Interviewer: The target is an outer membrane protein from Enterobacterales, and the binder is a nanobody.

The target sequence: MVVTMACYTTLVHGLTYWPEFGNDSYEASDNFMTGRANGVLTYRNNDFFGLVDGLNIALQYQGKNDGLSKEGDPLSNNARKSIAYQNGDGFGASATYDLGMGVSLGAAYTSSKRTLDQMTQDKYDNGDRAEAWTGGVKYDANNIYLAANYTRTYDMTYMGDTLGGFAHKTDNWEMVGQYQFDNGLRPSLAFLQSRANDVDGLGSFDLVKYIDVGSYYYFNKNMSAYVDYKINLLKDGNPSNPNTDNTVALGLVYEF

The starting nanobody: QVQLQESGGGLVQPGGSLRLSCAASGSILIILQMGWYRQPPGKQREWVATIDFLGQPSYADSVKGRFAISRDNAKNTVYLQMNDLKPEDTAVYYCNAVGLGSDSWGQGTQVTVSS

The two are predicted to dock like this:
């Protein structure tokens, strides 16, 4: 039995499971509790102490991580030798609210110290704390799934080795629409963007930008197949010198 | 199929300005991004600027601060305002539209910056 783990999470999560649709927009900030993270302590409270149905909160603490694991799993942020993957002590809070009828809202805030290496080796004049604000909305009912998420970061997003530092400010969008047909087919359309703004000497430019077109087919509750086509909207001449290729992916997913 | 028609090219002195236009027509299902490329004499085609379906512009380093891309959705038209033109900006400028199935290209318009 071969299990392929495609980690598509719901739009709004607790602080360890930031909305990860497409994964690419959070990879550059994953070390600051915007995605999967190591060394975290999470408190969750559903229905707000029994006082507000549908209001869920989470509080999270992450201890400093530097000079750590070499694990290269793209859904893991264990590699800490590069300043791109280090973090200082941090905290975060999130809230989700279920409005009923398939609609929910979410918001989160994180703040982490940057490590000494991050502050001294950064090629840009950034502060001592990495911060992120996020907000999102989801509709999941009537065989329709729609979600949108916006995240603003400060001093958090590594712009790659070519640029050698962190963006003072990024704006990040994730949007998805899916429909579940009765025959098992589930087409999907998504947009992901991470944009660095007002970078000294470079201005504003996209770090990640693509449209994702694909479909799942569910054979049963445990097994599905998918095809996925990423239309890359980044171009040569972008200051980050990005990959501009389109990508096709095929996969099988088995859920226990 | 999307058809693209460029206009606005010409001869200009260094330091001058030009405004290019690109009108999209035909079977326009979804245009994800429109933009401008240029091919200088004897060189490969290079990206200049794009504007996406959200209206967000992006620029190559060589033109930042001098060029501005914008669009008029009512006319399905994208504009490139080129200011402070330099001899190295001399090229054939091509409009590009990225769609779900394929890219579309215009026939190009010549811009010459004569010193």
């Amino acid at each position: 039995m071969v299990v392929t783990m495609a980690c598509y999470t719901t739009l709004v999560h607790g602080l360890t499971y930031w909305p990860e649709f497409g994964n690419d927009s959070y990879e550059a900030s994953d070390n600051f509790m915007t995605g999967r993270a190591n060394g975290v302590l999470t408190y969750r409270n559903n229905d707000f102490f029994g006082l507000v149905d549908g209001l869920n909160i989470a509080l999270q603490y992450q201890g400093k991580n530097d000079g750590l694991s070499k694990e290269g799993d793209p859904l893991s942020n264990n590699a800490r030798k590069s300043i791109a993957y280090q973090n200082g002590d941090g905290f975060g809070a999130s809230a989700t609210y279920d409005l009923g009828m398939g609609v929910s809202l979410g918001a989160a805030y994180t703040s982490s110290k940057r490590t000494l290496d991050q502050m001294t080796q950064d090629k840009y004049d950034n502060g001592d704390r990495a911060e992120a604000w996020t907000g999102g909305v989801k509709y999941d009912a009537n065989n329709i799934y729609l979600a949108a998420n916006y995240t603003r970061t400060y001093d958090m997003t590594y712009m790659g080795d070519t640029l050698g530092g962190f963006a003072h400010k990024t704006d990040n969008w994730e949007m998805v629409g899916q429909y579940q047909f009765d025959n098992g087919l589930r087409p999907s359309l998504a947009f992901l963007q991470s944009r660095a703004n007002d970078v000294d000497g470079l201005g504003s430019f996209d770090l990640v930008k693509y449209i994702d077109v694909g479909s799942y087919y569910y054979f049963n509750k445990n097994m599905s197949a998918y095809v996925d086509y990423k239309i890359n909207l980044l171009k040569d001449g972008n200051p980050s010198n990005p990959n501009t290729d389109n990508t096709v992916a095929l996969g099988l997913v088995y859920e226990f | 199929q999307v058809q693209l028609q460029e206009s606005g090219g010409g001869l200009v002195q260094p330091g001058g300005s030009l405004r290019l236009s690109c009108a999209a027509s035909g079977s326009i299902l979804i245009i994800l991004q429109m933009g401008w490329y240029r091919q200088p004499p004897g060189k490969q085609r290079e990206w200049v600027a794009t504007i996406d379906f959200l209206g967000q512009p992006s620029y190559a380093d060589s033109v930042k601060g001098r060029f501005a891309i914008s669009r008029d959705n009512a006319k399905n038209t994208v504009y490139l305002q080129m200011n402070d033109l330099k001899p190295e900006d001399t090229a054939v400028y091509y409009c590009n539209a990225v769609g779900l199935g394929s890219d579309s290209w215009g026939q190009g318009t010549q811009v010459t910056v004569s010193s």

Where do they meet?

Designer: On several target strands and their adjoining loops. There, hydrophobic Phe191, Ile211, Ile231 and Leu233 lie near polar Gln193 and charged Arg195, Asp206, Lys209 and Lys235. Every structure and effect we discuss comes from computer prediction, with nothing measured. Numbering runs sequentially along each chain, without an antibody scheme. Each step mutates the template, meaning the best nanobody so far.

Interviewer: The binder's Phe53, in CDR2, rests against target Phe191 and Ile211. How would a design with valine in place of Phe53 fare?

Designer: Likely far worse than the template, with no reliable bound arrangement emerging. Valine may be too short to cover the hydrophobic surface that the ring reaches.

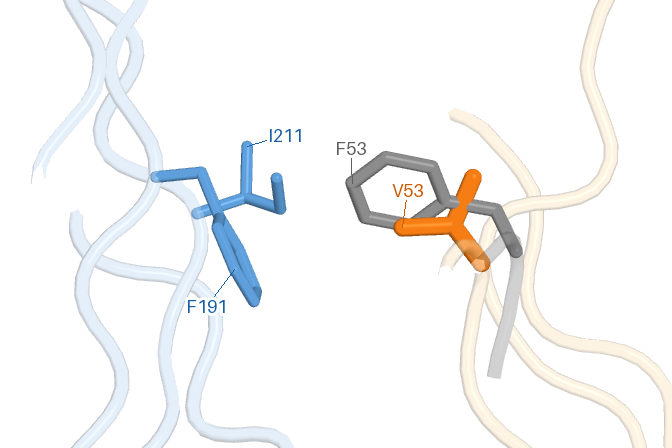
Valine in place of Phe53, with the old side chain gray, the new one orange, and target Phe191 and Ile211 blue. In every panel, a dashed line is a polar contact in that particular model; a bond that most other predictions lack is treated as absent in the text.

Interviewer: Take methionine in place of Phe53, serine in place of Pro57 and isoleucine in place of Val98. Pro57, in CDR2, hydrogen-bonds through its backbone to target Arg195, while Val98, in CDR3, grazes target Ile231, Leu233 and Lys235. Is recognition compromised?

Designer: Yes, severely, in the prediction, and the binder's placement becomes uncertain. Losing the ring or proline's rigidity could be responsible, but the mutations cannot be separated.

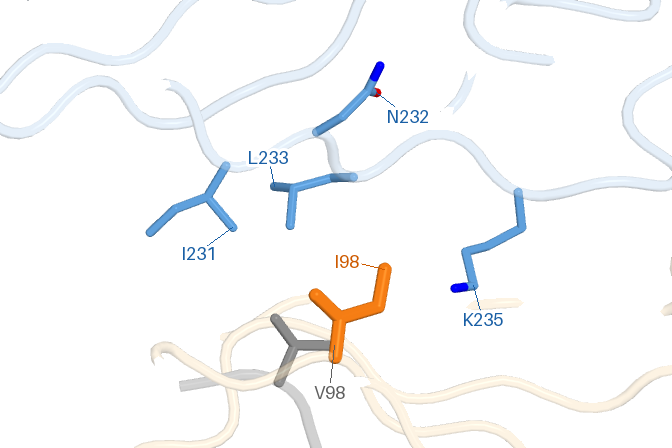
Isoleucine in place of Val98, with target Ile231, Leu233 and Lys235.

Interviewer: The binder's Leu54, also in CDR2, leans on target Phe191. Which way is binding pushed by methionine in place of Leu54, leucine in place of Phe53 and aspartate in place of Pro57?

Designer: Steeply downward, as computed, leaving no dependable contacts. Both partners of target Phe191 change together, which plausibly spoils the fit around it.

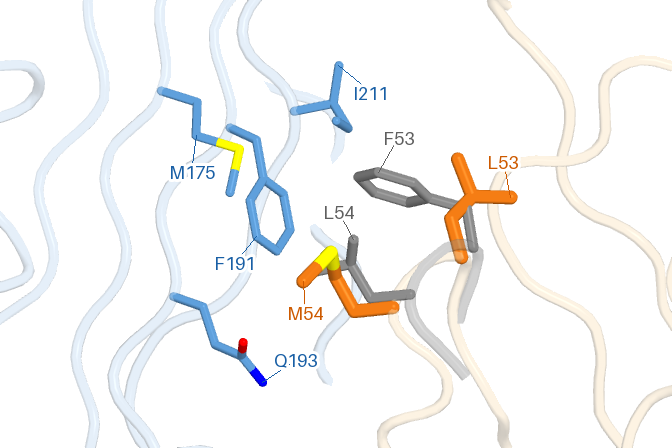
Methionine in place of Leu54 and leucine in place of Phe53, with target Met175, Phe191 and Ile211.

Interviewer: In CDR1, Gln33 touches target Leu233 and hydrogen-bonds to its backbone. In CDR2, Ser58 hydrogen-bonds to target Arg195 and Asp206. My colleague expects poorer binding from tryptophan in place of Gln33, glutamate in place of Leu54 and tyrosine in place of Ser58. Do you agree?

Designer: Yes, predicted binding is much poorer, with no settled pose. Large rings may crowd those polar sites, and glutamate brings charge to a hydrophobic contact.

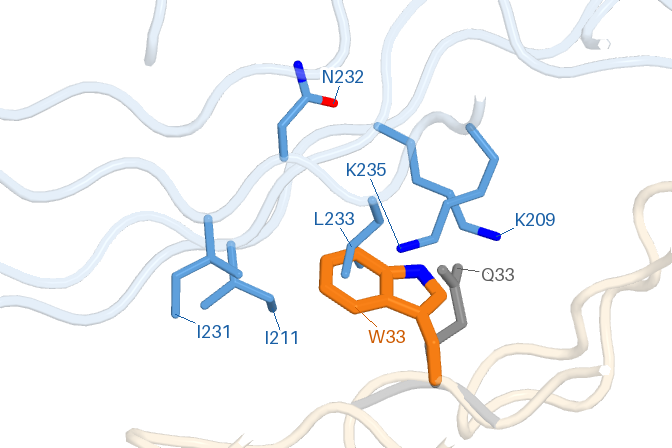
Tryptophan in place of Gln33, with target Lys209, Leu233 and Lys235.

Interviewer: Leu32, in CDR1, nestles against target Ile211 and Ile231, and Gln56, in CDR2, hydrogen-bonds to target Gln193. How would lysine in place of Leu32, phenylalanine in place of Leu54 and serine in place of Gln56 fare?

Designer: Likely much worse than the template, and the docking is unreliable. Burying lysine between isoleucines is one suspect, though either other mutation could contribute.

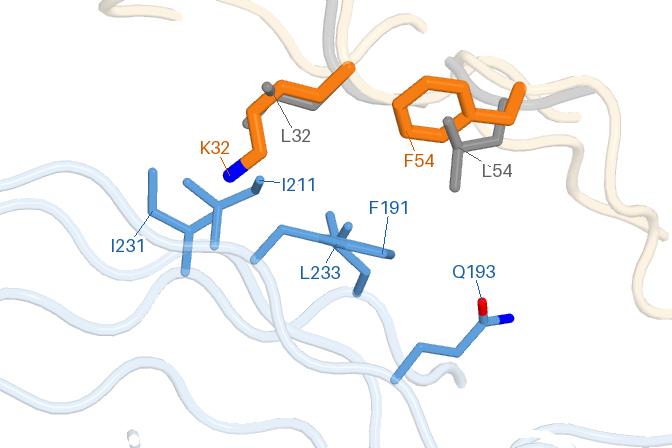
Lysine in place of Leu32 and phenylalanine in place of Leu54, with target Phe191, Ile211 and Ile231.

Interviewer: Does phenylalanine in place of Gln33, the partner of target Leu233, compromise recognition by itself?

Designer: Yes, modelled recognition suffers badly, and no convincing complex forms. Phenylalanine cannot supply glutamine's hydrogen bond, and its ring may be ill suited to a spot flanked by target lysines.

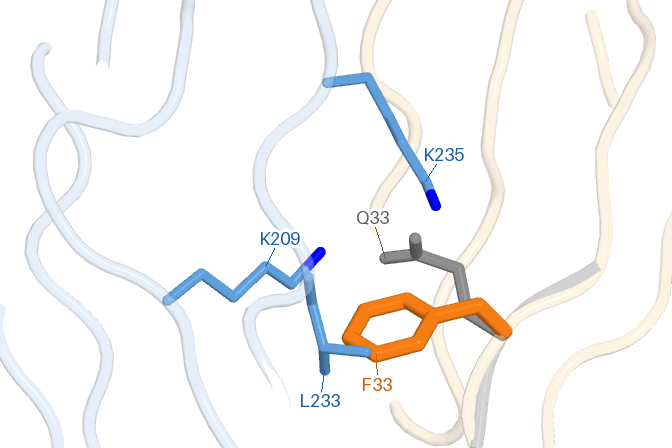
Phenylalanine in place of Gln33, with target Lys209, Leu233 and Lys235.

Interviewer: Back at the two target isoleucines, in which direction does threonine in place of Leu32 push binding?

Designer: Sharply downward, by prediction, with the pose unresolved. Threonine is smaller and more polar, so I infer that this position needs substantial hydrophobic contact.

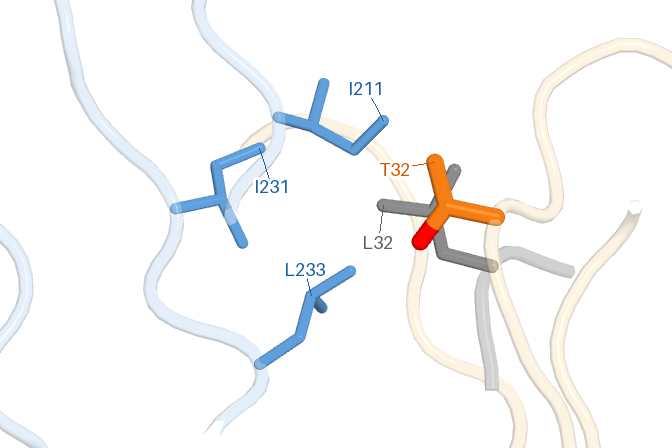
Threonine in place of Leu32, with target Ile211, Ile231 and Leu233.

Interviewer: Asp52, in CDR2, lies against target Lys209 in a salt bridge, and Leu100, in CDR3, brushes target Val213, Tyr229 and Ile231. This step puts lysine in place of Asp52, isoleucine in place of Leu32 and isoleucine in place of Leu100. Is binding weaker, as my colleague thinks, or not?

Designer: It is predicted to be weaker, though the drop is less drastic than the earlier ones. No trustworthy pose shows why, but lysine would turn the attraction to target Lys209 into repulsion.

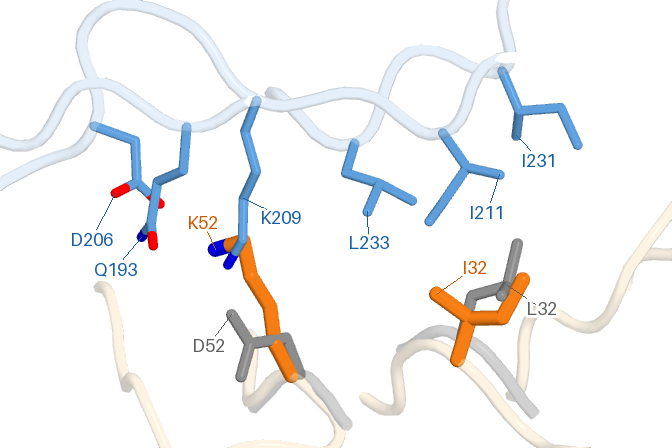
Lysine in place of Asp52 and isoleucine in place of Leu32, with target Lys209, Ile211 and Ile231.

Interviewer: How would leucine in place of Phe53 fare alone, facing target Phe191 and Ile211?

Designer: Likely far worse than the template, again without a clear placement. Together with the valine result, this suggests that hydrophobicity is insufficient and the ring's size or flatness matters.

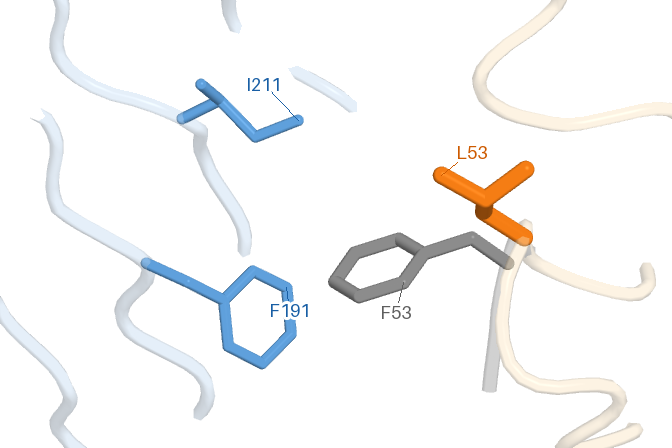
Leucine in place of Phe53, with target Phe191 and Ile211.

Interviewer: Then consider tyrosine in place of Phe53, serine in place of Pro57 and phenylalanine in place of Leu100, at the contacts with target Phe191, Arg195 and Val213. Does that compromise recognition?

Designer: Yes, heavily, and the prediction finds no firm binding mode. Tyrosine keeps the ring but adds a hydroxyl that could be costly to bury, although this step cannot single it out.

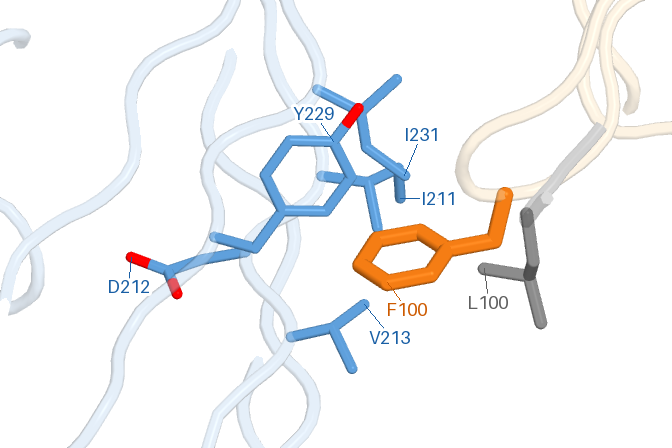
Phenylalanine in place of Leu100, with target Val213, Tyr229 and Ile231.

Interviewer: Which way does binding move with glutamate in place of Gln33, the residue bonded to the backbone of target Leu233?

Designer: Upward, in the prediction, and this becomes the template. Glu33 trades the Leu233 contacts for salt bridges with target Lys209 and Lys235. In the binder's framework, Tyr37 loses its hydrogen bond to that Lys235, and Thr50 stops touching it. Glutamate is about glutamine's size, so the added charge complementarity probably outweighs those losses.

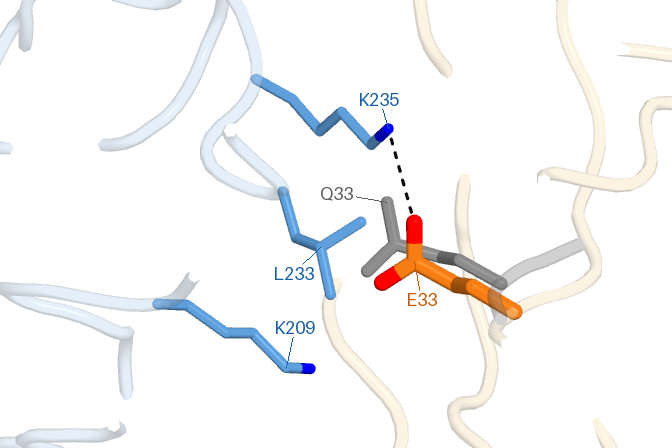
Glutamate in place of Gln33, with target Lys209, Leu233 and Lys235.

Interviewer: In this template, Leu32 touches target Ile211, Asp52 pairs with target Lys209, and Phe53 meets target Phe191. My colleague suspects that valine in place of Leu32, proline in place of Asp52 and tyrosine in place of Phe53 weaken binding. Your opinion?

Designer: The prediction agrees, by a wide margin, and offers no credible pose. Proline removes a salt bridge and may distort CDR2, while valine shortens a hydrophobic contact.

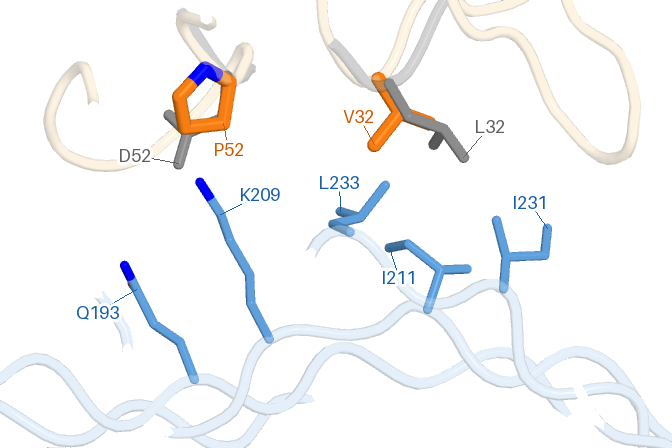
Proline in place of Asp52 and valine in place of Leu32, with target Lys209 and Ile211.

Interviewer: The binder's Leu54 now sits against target Met175 and Phe191. How would valine in place of Leu54 fare?

Designer: Likely far worse than the template, with the interface poorly defined. Valine is shorter and branches nearer the backbone, so it probably cannot fill the same space.

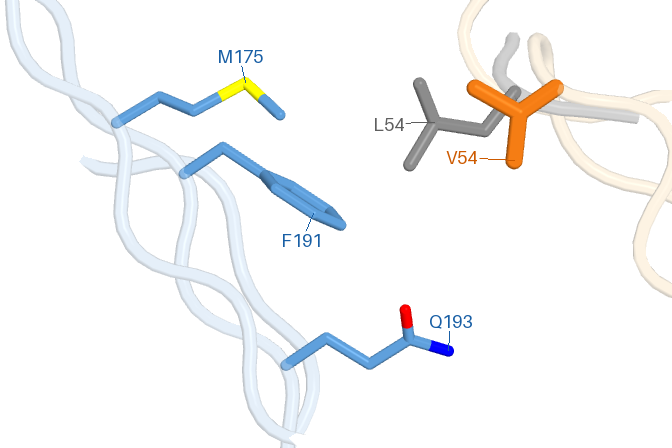
Valine in place of Leu54, with target Met175, Phe191 and Gln193.

Interviewer: Now serine in place of Phe53, glutamate in place of Pro57 and threonine in place of Ser58. Between them, the old residues contact target Phe191, Arg195 and Asp206. Is recognition compromised?

Designer: Yes, greatly, as modelled, and no new contacts can be trusted. Losing Phe53 could be enough, given the earlier single mutations, so we learn little about the other two.

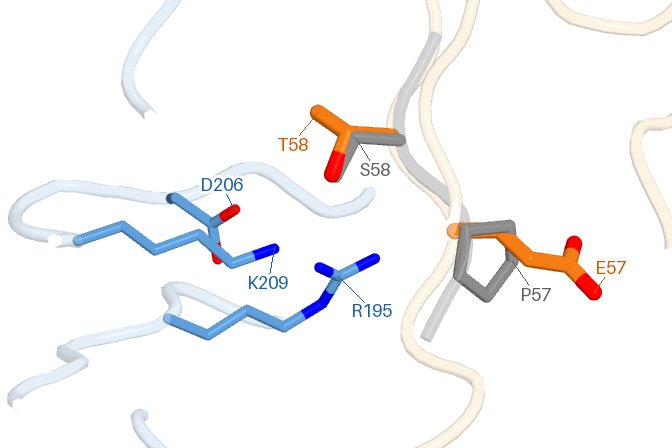
Threonine in place of Ser58 and glutamate in place of Pro57, with target Arg195, Asp206 and Lys209.

Interviewer: Where does binding go with phenylalanine in place of Leu32, aspartate in place of Glu33 and glycine in place of Asp52? The leucine meets target Ile211, and the acids pair with the target lysines.

Designer: Far downward, by computation, with no stable picture of the complex. Shortening one acid and removing the other may loosen the hold on those lysines. The ring's own effect cannot be read here.

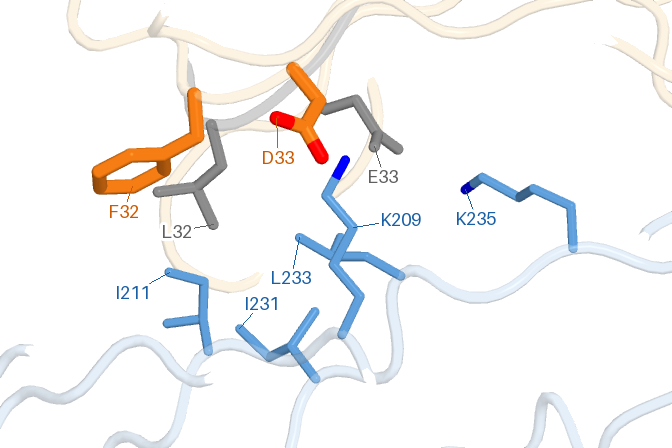
Aspartate in place of Glu33 and phenylalanine in place of Leu32, with target Lys209, Ile211 and Lys235.

Interviewer: Ile30, in CDR1, has no consistent target contact, Leu32 meets target Ile211, and Ser58 bonds to target Arg195 and Asp206. My colleague expects poorer binding from serine in place of Ile30, phenylalanine in place of Leu32 and aspartate in place of Ser58. Is that so?

Designer: No, predicted binding is stronger, and all three mutations enter the template. Phe32 spans target Leu189, Ile211 and Ile231. Asp58 forms a salt bridge with target Arg195, despite the nearby negative charge of target Asp206, and Ser30 makes no lasting contact. The binder's Leu100 settles onto target Val213, while Pro57 loses its bond to target Arg195 and framework Trp47 leaves target Gly237. Broader packing and the new charge pair are plausible causes, but neither is isolated.

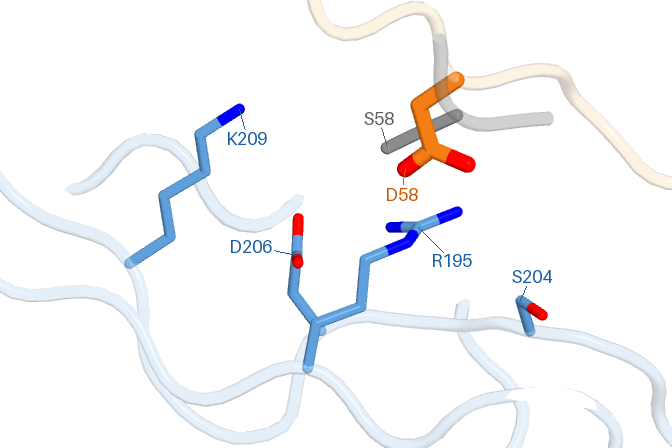
Aspartate in place of Ser58, with target Arg195, Ser204, Asp206 and Lys209.

Interviewer: The binder's Glu33 still bridges target Lys209 and Lys235. How would proline in place of Glu33 fare?

Designer: Likely far worse than the template, with no assured placement. Proline cannot form those salt bridges and may also bend CDR1 beside Phe32.

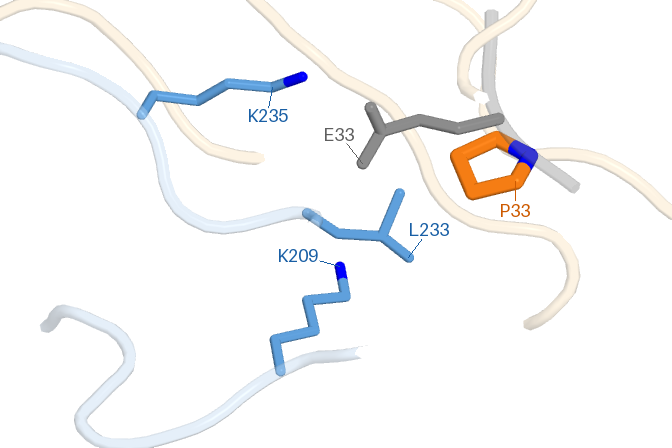
Proline in place of Glu33, with target Lys209, Leu233 and Lys235.

Interviewer: Which design is best overall?

Designer: The one carrying Ser30, Phe32, Glu33 and Asp58. Its predicted binding is far better than the starting nanobody's, though confidence in its interface is only moderate.

Its sequence: QVQLQESGGGLVQPGGSLRLSCAASGSILSIFEMGWYRQPPGKQREWVATIDFLGQPDYADSVKGRFAISRDNAKNTVYLQMNDLKPEDTAVYYCNAVGLGSDSWGQGTQVTVSS

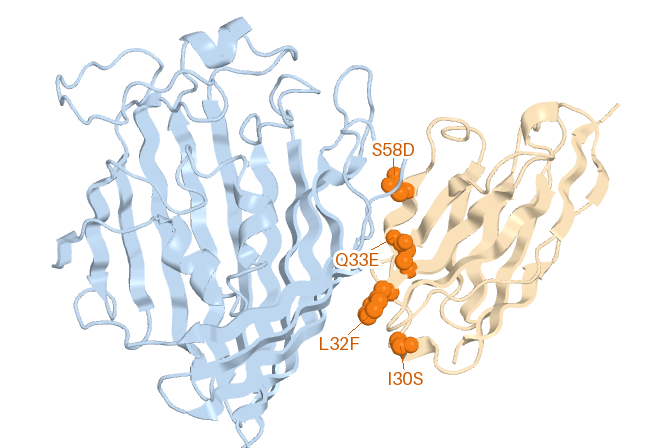
The whole final complex, with the target pale blue, the binder pale orange and the side chains that differ from the start as orange spheres.

Interviewer: What does this target want from a binder?

Designer: The predictions favor well-fitted hydrophobic side chains on the strands, and acids facing the basic residues. For packing, they favor binder Phe32 against target Leu189, Ile211 and Ile231, binder Phe53 against target Phe191, and binder Leu54 against target Met175 and Phe191. For charge, they favor binder Glu33 between target Lys209 and Lys235, along with Asp52 at target Lys209 and Asp58 at target Arg195. The evidence for Phe32 and both aspartates comes only from combined mutations. The binder's Trp47, Gln56 and Leu100 add contacts with target Lys235, Gln193 and Val213, respectively.

The predictions argue against smaller aliphatic residues at binder positions 53 and 54, a small polar residue at 32, and phenylalanine or proline at 33. Less directly, they also discourage removing or reversing the negative charge at 52.